Biochemist: The target is a bacterial helicase, or possibly one domain of it: MTDGAASSHQPLRVGYLTRPELRDALERAGVQLNDAARTLLESAAFDESRTESFCVVLRTVKDLHLSKEASYSAILAAGKARGLLPCPLATAPYLRLATLDQMNAPDSILSNGSAPSGSVTLASLRPTGDLPTGFYLRVIDGVPWLRGYHATDDHHWPPEDSLAFRVECTSARHLARRADSRETSRGLRVPR

The starting minibinder is: MKIKKELKKQVFLYESALNIFPNFTKEDYKEFMKITGADEESFKRNLSPSEFKVFLEIQKEILK

Structure prediction before any mutation:
């Protein structure tokens, strides 16, 4: 089951660091930033001191049953129909820190207008104003990057693009409990 | 105009630019830099060292 494999991460805590603490954590972890990421990290999305916990799952556009390229709004709608919610924008640096072992991307010049190979885009709502659209995560030559990007509504996301969505951790624990129950019910263990 | 239309489709500007630059004339390159406000230092800041090396090779060919 692809969902279970993609959602093996522990619940992610988001929003517990101040801006300077978050920047220090990224630096200590060796995370590199592009200009768009720096702009987003200074935005109002990081003013809030509200701590949240939730689970994150990775889905390709194809996993959402979108076999052709799709608009971002179509991707979010397909996710919502499956219980996959947008992440708060502030999620990205915490997810970056929690996933330093992300697979190394090939050292390649990237495709026209598509997410770079090996990247994971945070499925977040577009910020208002003249801000970058959101974040994506990539590891290049063993170096973890937290990058921001710009994309217009004209951009369509191909089926192979991977996005990170929020799910409630009670749903993840419920699924794990159900899997354990299924294994037991297969009759390999005899009750006392 | 063509450059502006291409940029409307772009995601991840700096990496994506490396894929389209090989088809640029010198005039296309100058227009791109004017529209985006990018320069060599901005590419250096926004790309990994290996990506930046590719940028420099491409820039050299365009400006030749």
């Amino acid at each position: 089951m692809t969902d279970g494999a993609a959602s093996s991460h522990q619940p992610l805590r988001v929003g517990y660091l101040t801006r300077p603490e978050l920047r220090d954590a990224l630096e200590r972890a060796g995370v590199q930033l592009n200009d768009a990421a720096r702009t987003l990290l200074e935005s109002a999305a990081f003013d809030e001191s509200r701590t949240e916990s939730f689970c994150v799952v990775l889905r390709t556009v194809k996993d959402l049953h979108l076999s052709k390229e799709a608009s971002y709004s179509a991707i979010l709608a397909a996710g919502k129909a499956r219980g996959l919610l947008p992440c708060p924008l502030a999620t990205a640096p915490y997810l970056r820190l929690a996933t330093l072992d992300q697979m190394n991307a090939p050292d390649s010049i990237l495709s026209n207008g598509s997410a770079p190979s090996g990247s994971v885009t945070l499925a977040s709502l577009r910020p208002t104003g003249d801000l970058p659209t959101g974040f994506y995560l990539r590891v290049i030559d063993g170096v973890p990057w937290l990058r921001g990007y710009h994309a217009t509504d004209d951009h369509h996301w191909p089926p192979e693009d991977s996005l990170a969505f929020r799910v409630e951790c009670t749903s993840a624990r419920h699924l794990a409990r159900r899997a354990d129950s299924r294994e037991t019910s297969r009759g390999l263990r005899v009750p006392r | 105009m063509k450059i502006k239309k291409e940029l409307k489709k772009q995601v991840f500007l700096y990496e994506s630019a490396l894929n389209i630059f090989p088809n640029f004339t010198k005039e296309d390159y100058k227009e791109f830099m004017k529209i985006t406000g990018a320069d060599e230092e901005s590419f250096k800041r926004n790309l990994s060292p290996s990506e930046f090396k590719v940028f420099l090779e491409i820039q050299k060919e365009i400006l030749k």

Where does it sit?

Structural biologist: On target strands bearing Tyr136, Arg138, Ile140, Trp145, Arg147 and Tyr149, the loops around Pro116 and His155, and a helix carrying Asp35. Every structure and effect here is predicted, with no binding measurements behind it.

Biochemist: Starting from that design, what do the binder mutations p.Glu15Met, p.Asn46Arg and p.Glu51Asp do?

Structural biologist: They are predicted to impair binding severely, leaving no reliable pose. Glu15 in helix 2 pairs with target Arg147, a salt bridge methionine cannot make. Asn46 in helix 4 hydrogen-bonds to target Asp35, and Glu51 in helix 5 bridges target Arg138 and Arg147, perhaps beyond aspartate's reach.

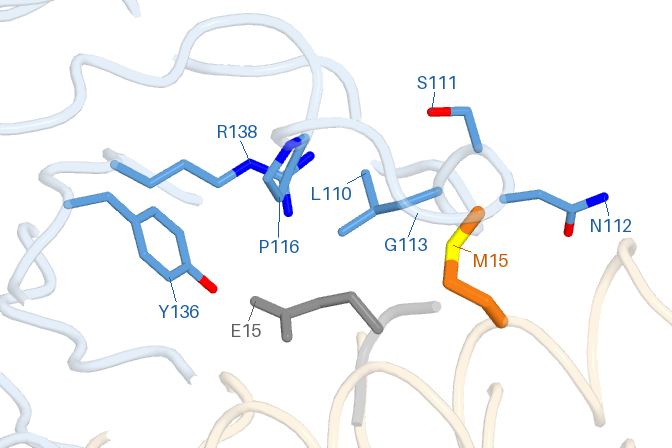
Overlay of p.Glu15Met near target Pro116, Tyr136 and Arg138, with the old side chain gray, the new orange and the target blue. Each close-up shows one of several predicted models, with close polar atoms joined by dashes; the text follows the consensus of the predictions, so the two can differ.

Biochemist: What about p.Gln10Tyr, p.Asn46His and p.Ser48Thr?

Structural biologist: This variant is predicted to impair binding greatly, and cannot be placed with confidence. Loop residue Gln10 only grazes the target, but histidine may disrupt Asn46's hydrogen bonds, and threonine may crowd the loop where Ser48 meets target Ile140 and Trp145.

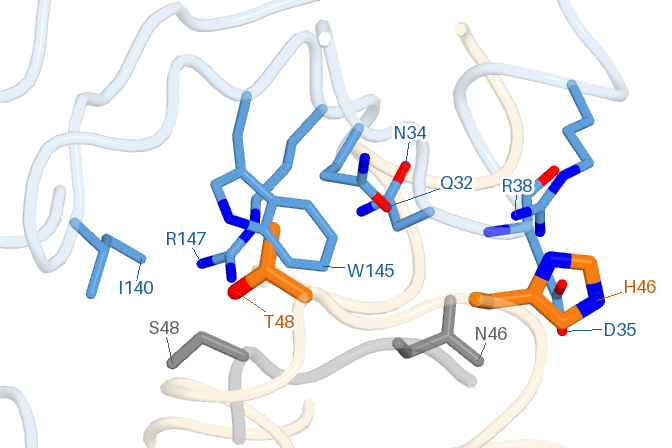
Overlay of p.Asn46His and p.Ser48Thr near target Asp35, Ile140 and Trp145.

Biochemist: And p.Phe12Tyr, p.Glu15Tyr and p.Leu18Tyr?

Structural biologist: Together they are predicted to impair binding. The pose shifts, and loop residue 12 trades target Pro116, Tyr136 and Tyr149, among others, for His150. Tyr15 loses glutamate's salt bridge and hydrogen bond. Tyr18 in helix 2 gains contact with target Ile109 and Leu110, apparently too little to compensate.

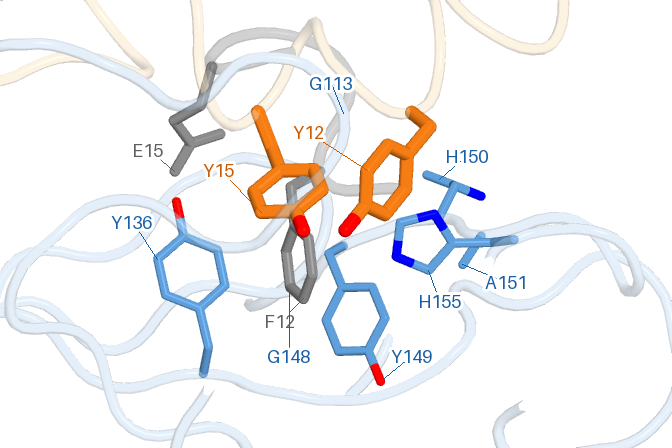
Close-up of p.Phe12Tyr and p.Glu15Tyr near target Tyr136, Tyr149 and His150, with the old binder overlaid.

Biochemist: How do p.Gln10Tyr, p.Val11Met and p.Leu13Thr fare?

Structural biologist: They are predicted to improve binding, making this the current lead. All lie in one loop. Val11 rested on target Ala151 and His155; the longer, flexible Met11 reaches Tyr149, His155 and Trp157. Thr13 meets target Tyr136 and Tyr149, where leucine had no lasting contact, while Tyr10 remains peripheral. Phe12 leaves target Pro116 and Tyr136 and forms a backbone hydrogen bond with His150. Better aromatic packing may explain the gain, though no mutation is isolated.

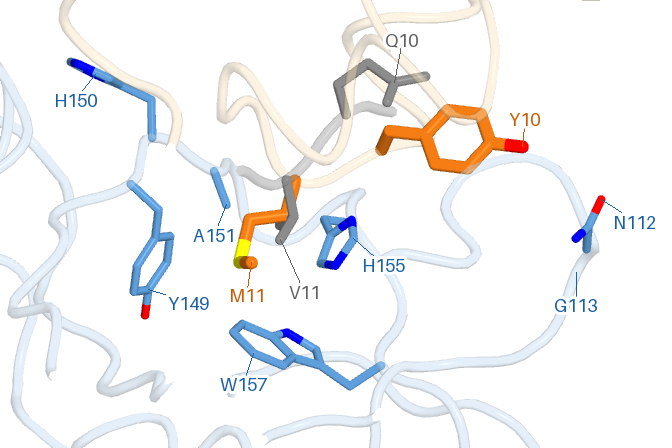
Close-up of p.Val11Met and p.Gln10Tyr near target Tyr149, His155 and Trp157.

Biochemist: On that lead, what about p.Tyr10Glu, p.Leu47Glu and p.Glu51Arg?

Structural biologist: These are predicted to impair binding sharply, and no dependable pose emerges. Tyr10 and loop residue Leu47 hardly contact the target. Arg51, however, would put positive charge where glutamate paired with target Arg138 and Arg147, probably causing repulsion.

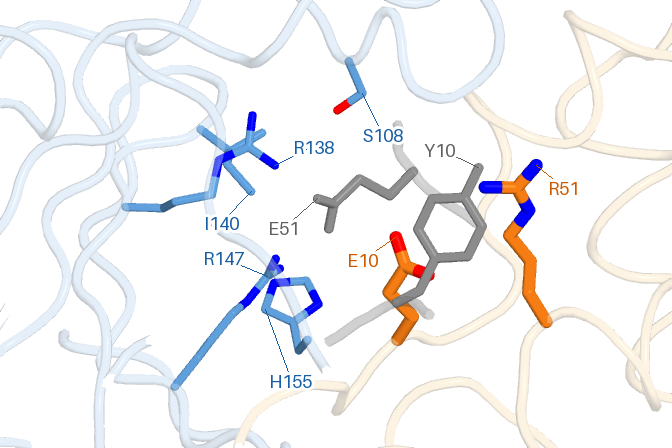
Overlay of p.Glu51Arg and p.Tyr10Glu near target Arg138, Arg147 and His155.

Biochemist: Suppose the mutations are p.Thr13Ile, p.Arg45Ala and p.Leu47Phe.

Structural biologist: That set is predicted to impair binding heavily, with the placement uncertain. Alanine cannot keep the salt bridge from Arg45 in helix 4 to target Asp35. Isoleucine removes the hydroxyl beside target Tyr136 and Tyr149, and Phe47 adds bulk at the interface's edge.

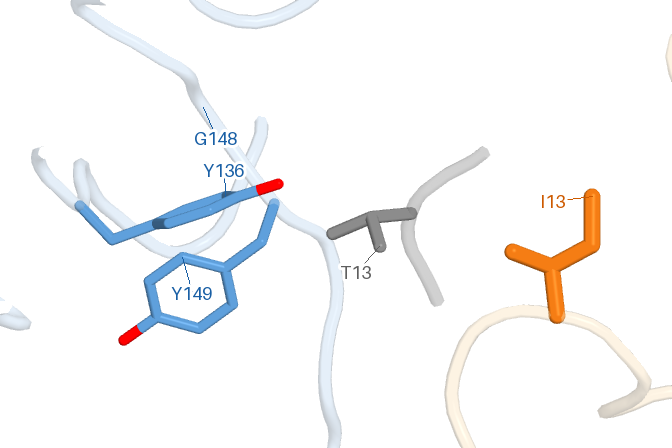
Overlay of p.Thr13Ile near target Tyr136 and Tyr149.

Biochemist: What happens with p.Met11Phe, p.Glu15Val and p.Arg45Asn?

Structural biologist: The variant is predicted to impair binding greatly. Phe11 holds none of methionine's contacts, Val15 loses the salt bridges to target Arg138 and Arg147, and Asn45 loses the one to target Asp35. Several anchors seem to give way together.

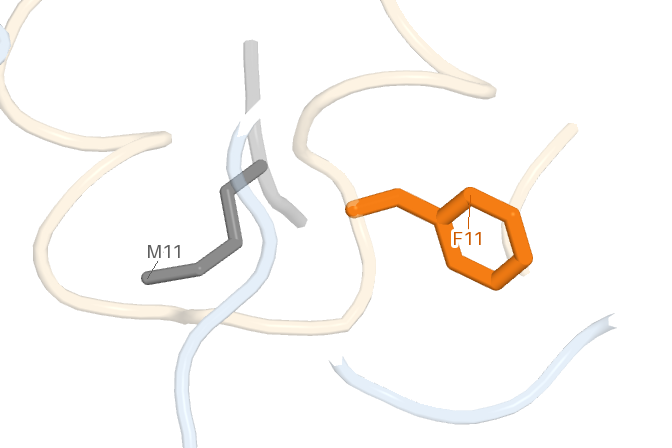
Close-up of p.Met11Phe with the old binder overlaid and no target residue near enough to draw.

Biochemist: And p.Lys8Met, p.Phe12Leu and p.Glu51Lys?

Structural biologist: They too are predicted to impair binding severely, without a trustworthy pose. Lys8 in helix 1 only brushes the target in the current lead, and leucine removes the ring lying against target His150. Lys51 again reverses the charge facing the target's arginines, a plausible cause.

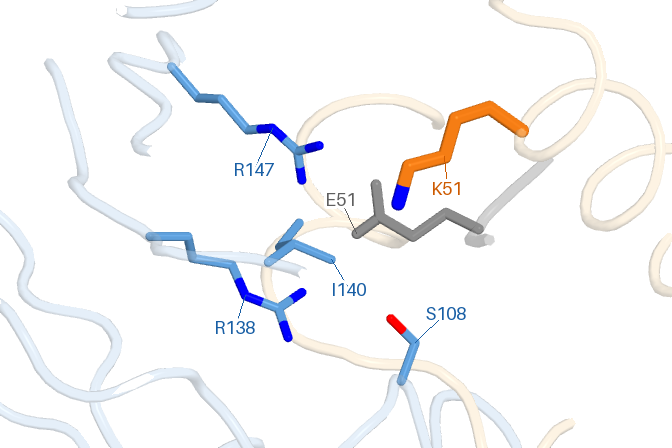
Overlay of p.Glu51Lys near target Arg138, Ile140 and Arg147.

Biochemist: How about p.Met11Gln, p.Leu47Ile and p.Ser50Asn?

Structural biologist: This combination is predicted to impair binding markedly, and its pose is unresolved. Glutamine has roughly methionine's length, but its polar amide may suit the target's aromatic patch poorly. Ile47 changes a marginal contact, while Asn50 in helix 5 could upset serine's hydrogen bond to target Asp141.

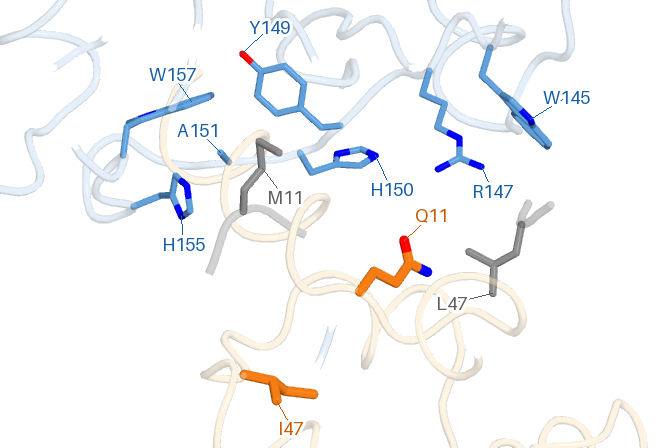
Overlay of p.Met11Gln and p.Leu47Ile near target Trp145, Tyr149 and Trp157.

Biochemist: What of p.Met11Phe, p.Leu18Gly and p.Ser48Gly?

Structural biologist: They are predicted to impair binding considerably. Here Phe11 does lie against target Tyr149, His155 and Trp157, but lacks methionine's hydrogen bond to the His155 backbone. Gly48 gives up target Ile140 and most contact with Trp145. Gly18 loses only a faint touch on target Leu110, although glycine might loosen helix 2.

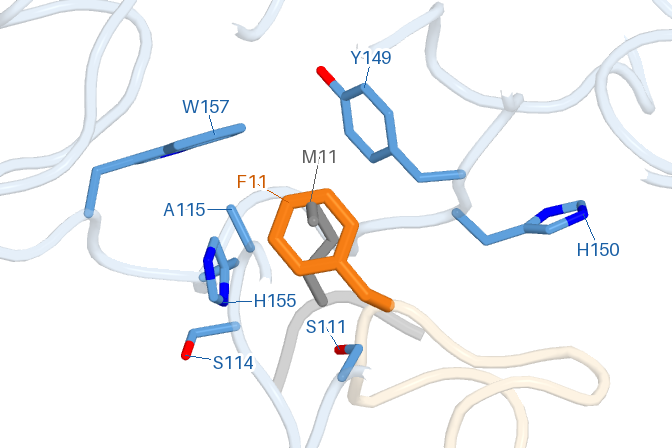
Close-up of p.Met11Phe near target Tyr149, His155 and Trp157.

Biochemist: And p.Tyr10Val, p.Thr13Ser and p.Glu15Lys?

Structural biologist: These are predicted to impair binding by a wide margin. Lys15 replaces salt bridges with a like charge beside target Arg138. Ser13, lacking threonine's methyl, only skims target Tyr136, and Val10 stays peripheral. Met11 also loses target Trp157, so repulsion and poorer packing may both contribute.

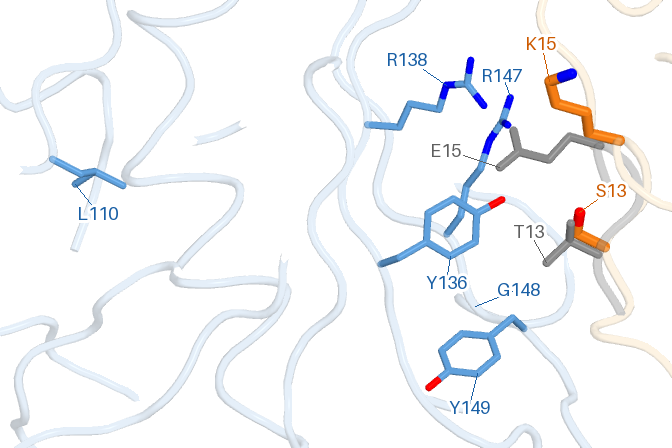
Close-up of p.Glu15Lys and p.Thr13Ser near target Tyr136, Arg138 and Arg147.

Biochemist: What do p.Ser16Thr, p.Phe21Leu and p.Ser42Thr give?

Structural biologist: The three are predicted to improve binding, and the variant becomes the current lead. None of the original residues had a persistent target contact. Thr16 in helix 2 now rests on target Pro116, plausibly through its added methyl, and Thr42 in helix 4 grazes target Asp35. Leu21 in helix 2 stays clear of the target, so contacts cannot explain any part it plays. Thr13 gains a hydrogen bond to target Tyr136, though Phe12 loses its packing against target His150.

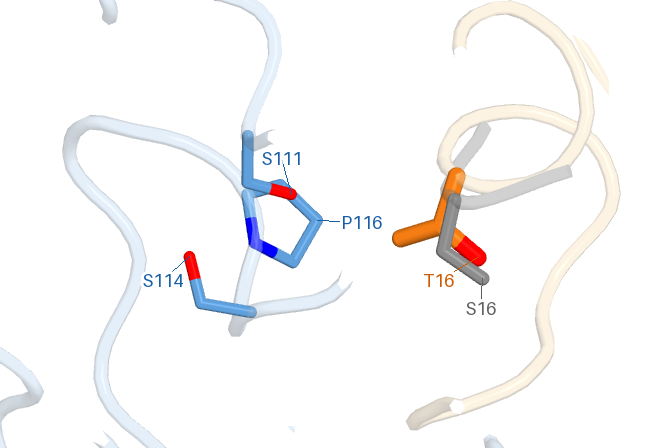
Close-up of p.Ser16Thr near target Ser111, Ser114 and Pro116.

Biochemist: From there, what about p.Phe12Met, p.Thr13Ile and p.Arg45Phe?

Structural biologist: They are predicted to impair binding drastically, leaving the pose in doubt. Methionine could in principle keep Phe12's backbone bond to target His150. Ile13, though, cannot supply the hydroxyl for target Tyr136, nor Phe45 the charge for target Asp35.

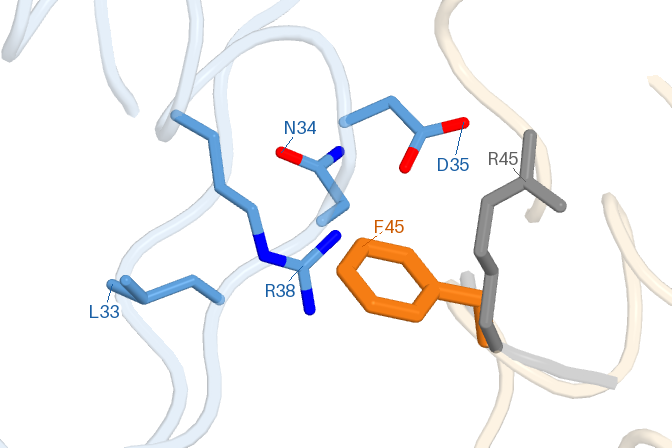
Overlay of p.Arg45Phe near target Asp35 and Arg38.

Biochemist: And p.Asn19Asp, p.Arg45Phe and p.Glu51Tyr?

Structural biologist: This set is also predicted to impair binding greatly, with no convincing pose. Asn19 in helix 2 hydrogen-bonds to the target Ser111 backbone, and aspartate lacks its donor group. The aromatic replacements remove the charges that pair with target Asp35, Arg138 and Arg147.

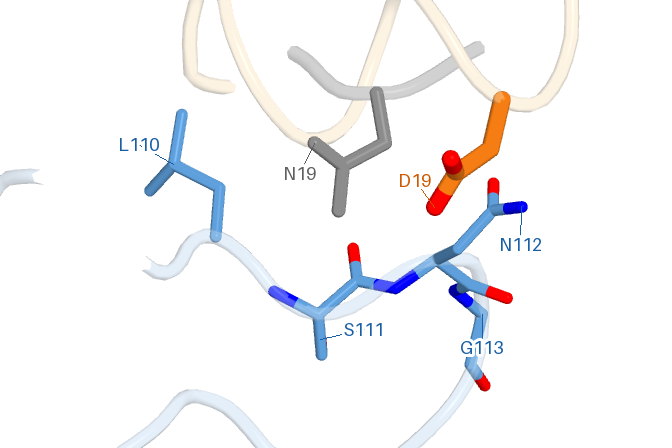
Overlay of p.Asn19Asp near target Ser111 and Asn112.

Biochemist: How do p.Glu15Ala, p.Arg45Trp and p.Ser50Arg fare?

Structural biologist: They are predicted to impair binding severely, and no firm placement results. Ala15 cannot bond to target Tyr136 or Arg147, Trp45 cannot form a salt bridge with target Asp35, and Arg50 may be too long for serine's spot beside target Asp141, despite its complementary charge.

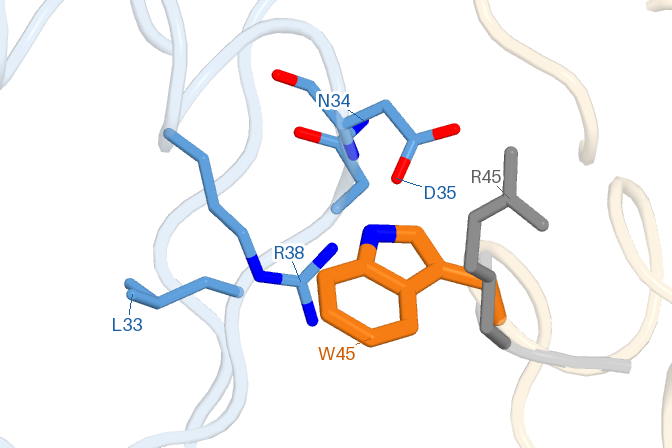
Overlay of p.Arg45Trp near target Asn34, Asp35 and Arg38.

Biochemist: Which design comes out best?

Structural biologist: The one carrying p.Gln10Tyr, p.Val11Met, p.Leu13Thr, p.Ser16Thr, p.Phe21Leu and p.Ser42Thr. It is predicted to bind far better than the start, with a confidently modelled interface: MKIKKELKKYMFTYETALNILPNFTKEDYKEFMKITGADEETFKRNLSPSEFKVFLEIQKEILK

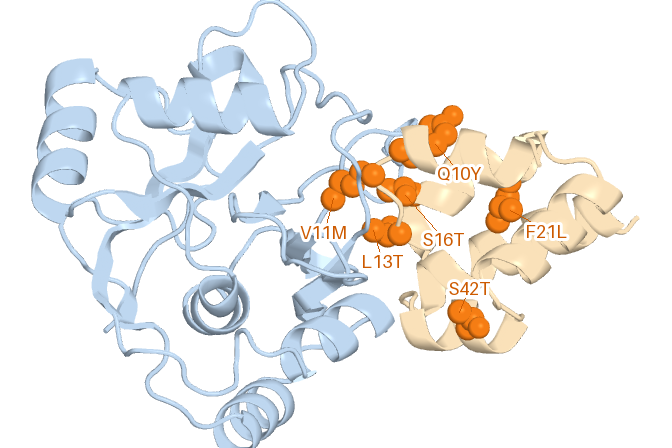
The whole final complex, with the target pale blue, the binder pale orange and mutated side chains as orange spheres.

Biochemist: So what does this target want from a binder?

Structural biologist: The predictions favor a flexible hydrophobic side chain at binder position 11, where methionine spreads across target Pro116, Tyr136, Tyr149, His155 and Trp157. Beside it, Phe12's backbone bonds to target His150, while threonines at 13 and 16 fit target Tyr136 and Pro116. They also favor glutamates at 15 and 51 facing the target's arginines, and Arg45 and Asn46 at target Asp35. Small polar residues complete the interface: Asn19 at target Ser111, Ser48 at Ile140 and Trp145, and Ser50 at Asp141.

They disfavor positive charge at 15 or 51, losing the charge at 45, and replacing Met11 with phenylalanine or glutamine. Because mutations always come in groups, each single-position preference remains an inference.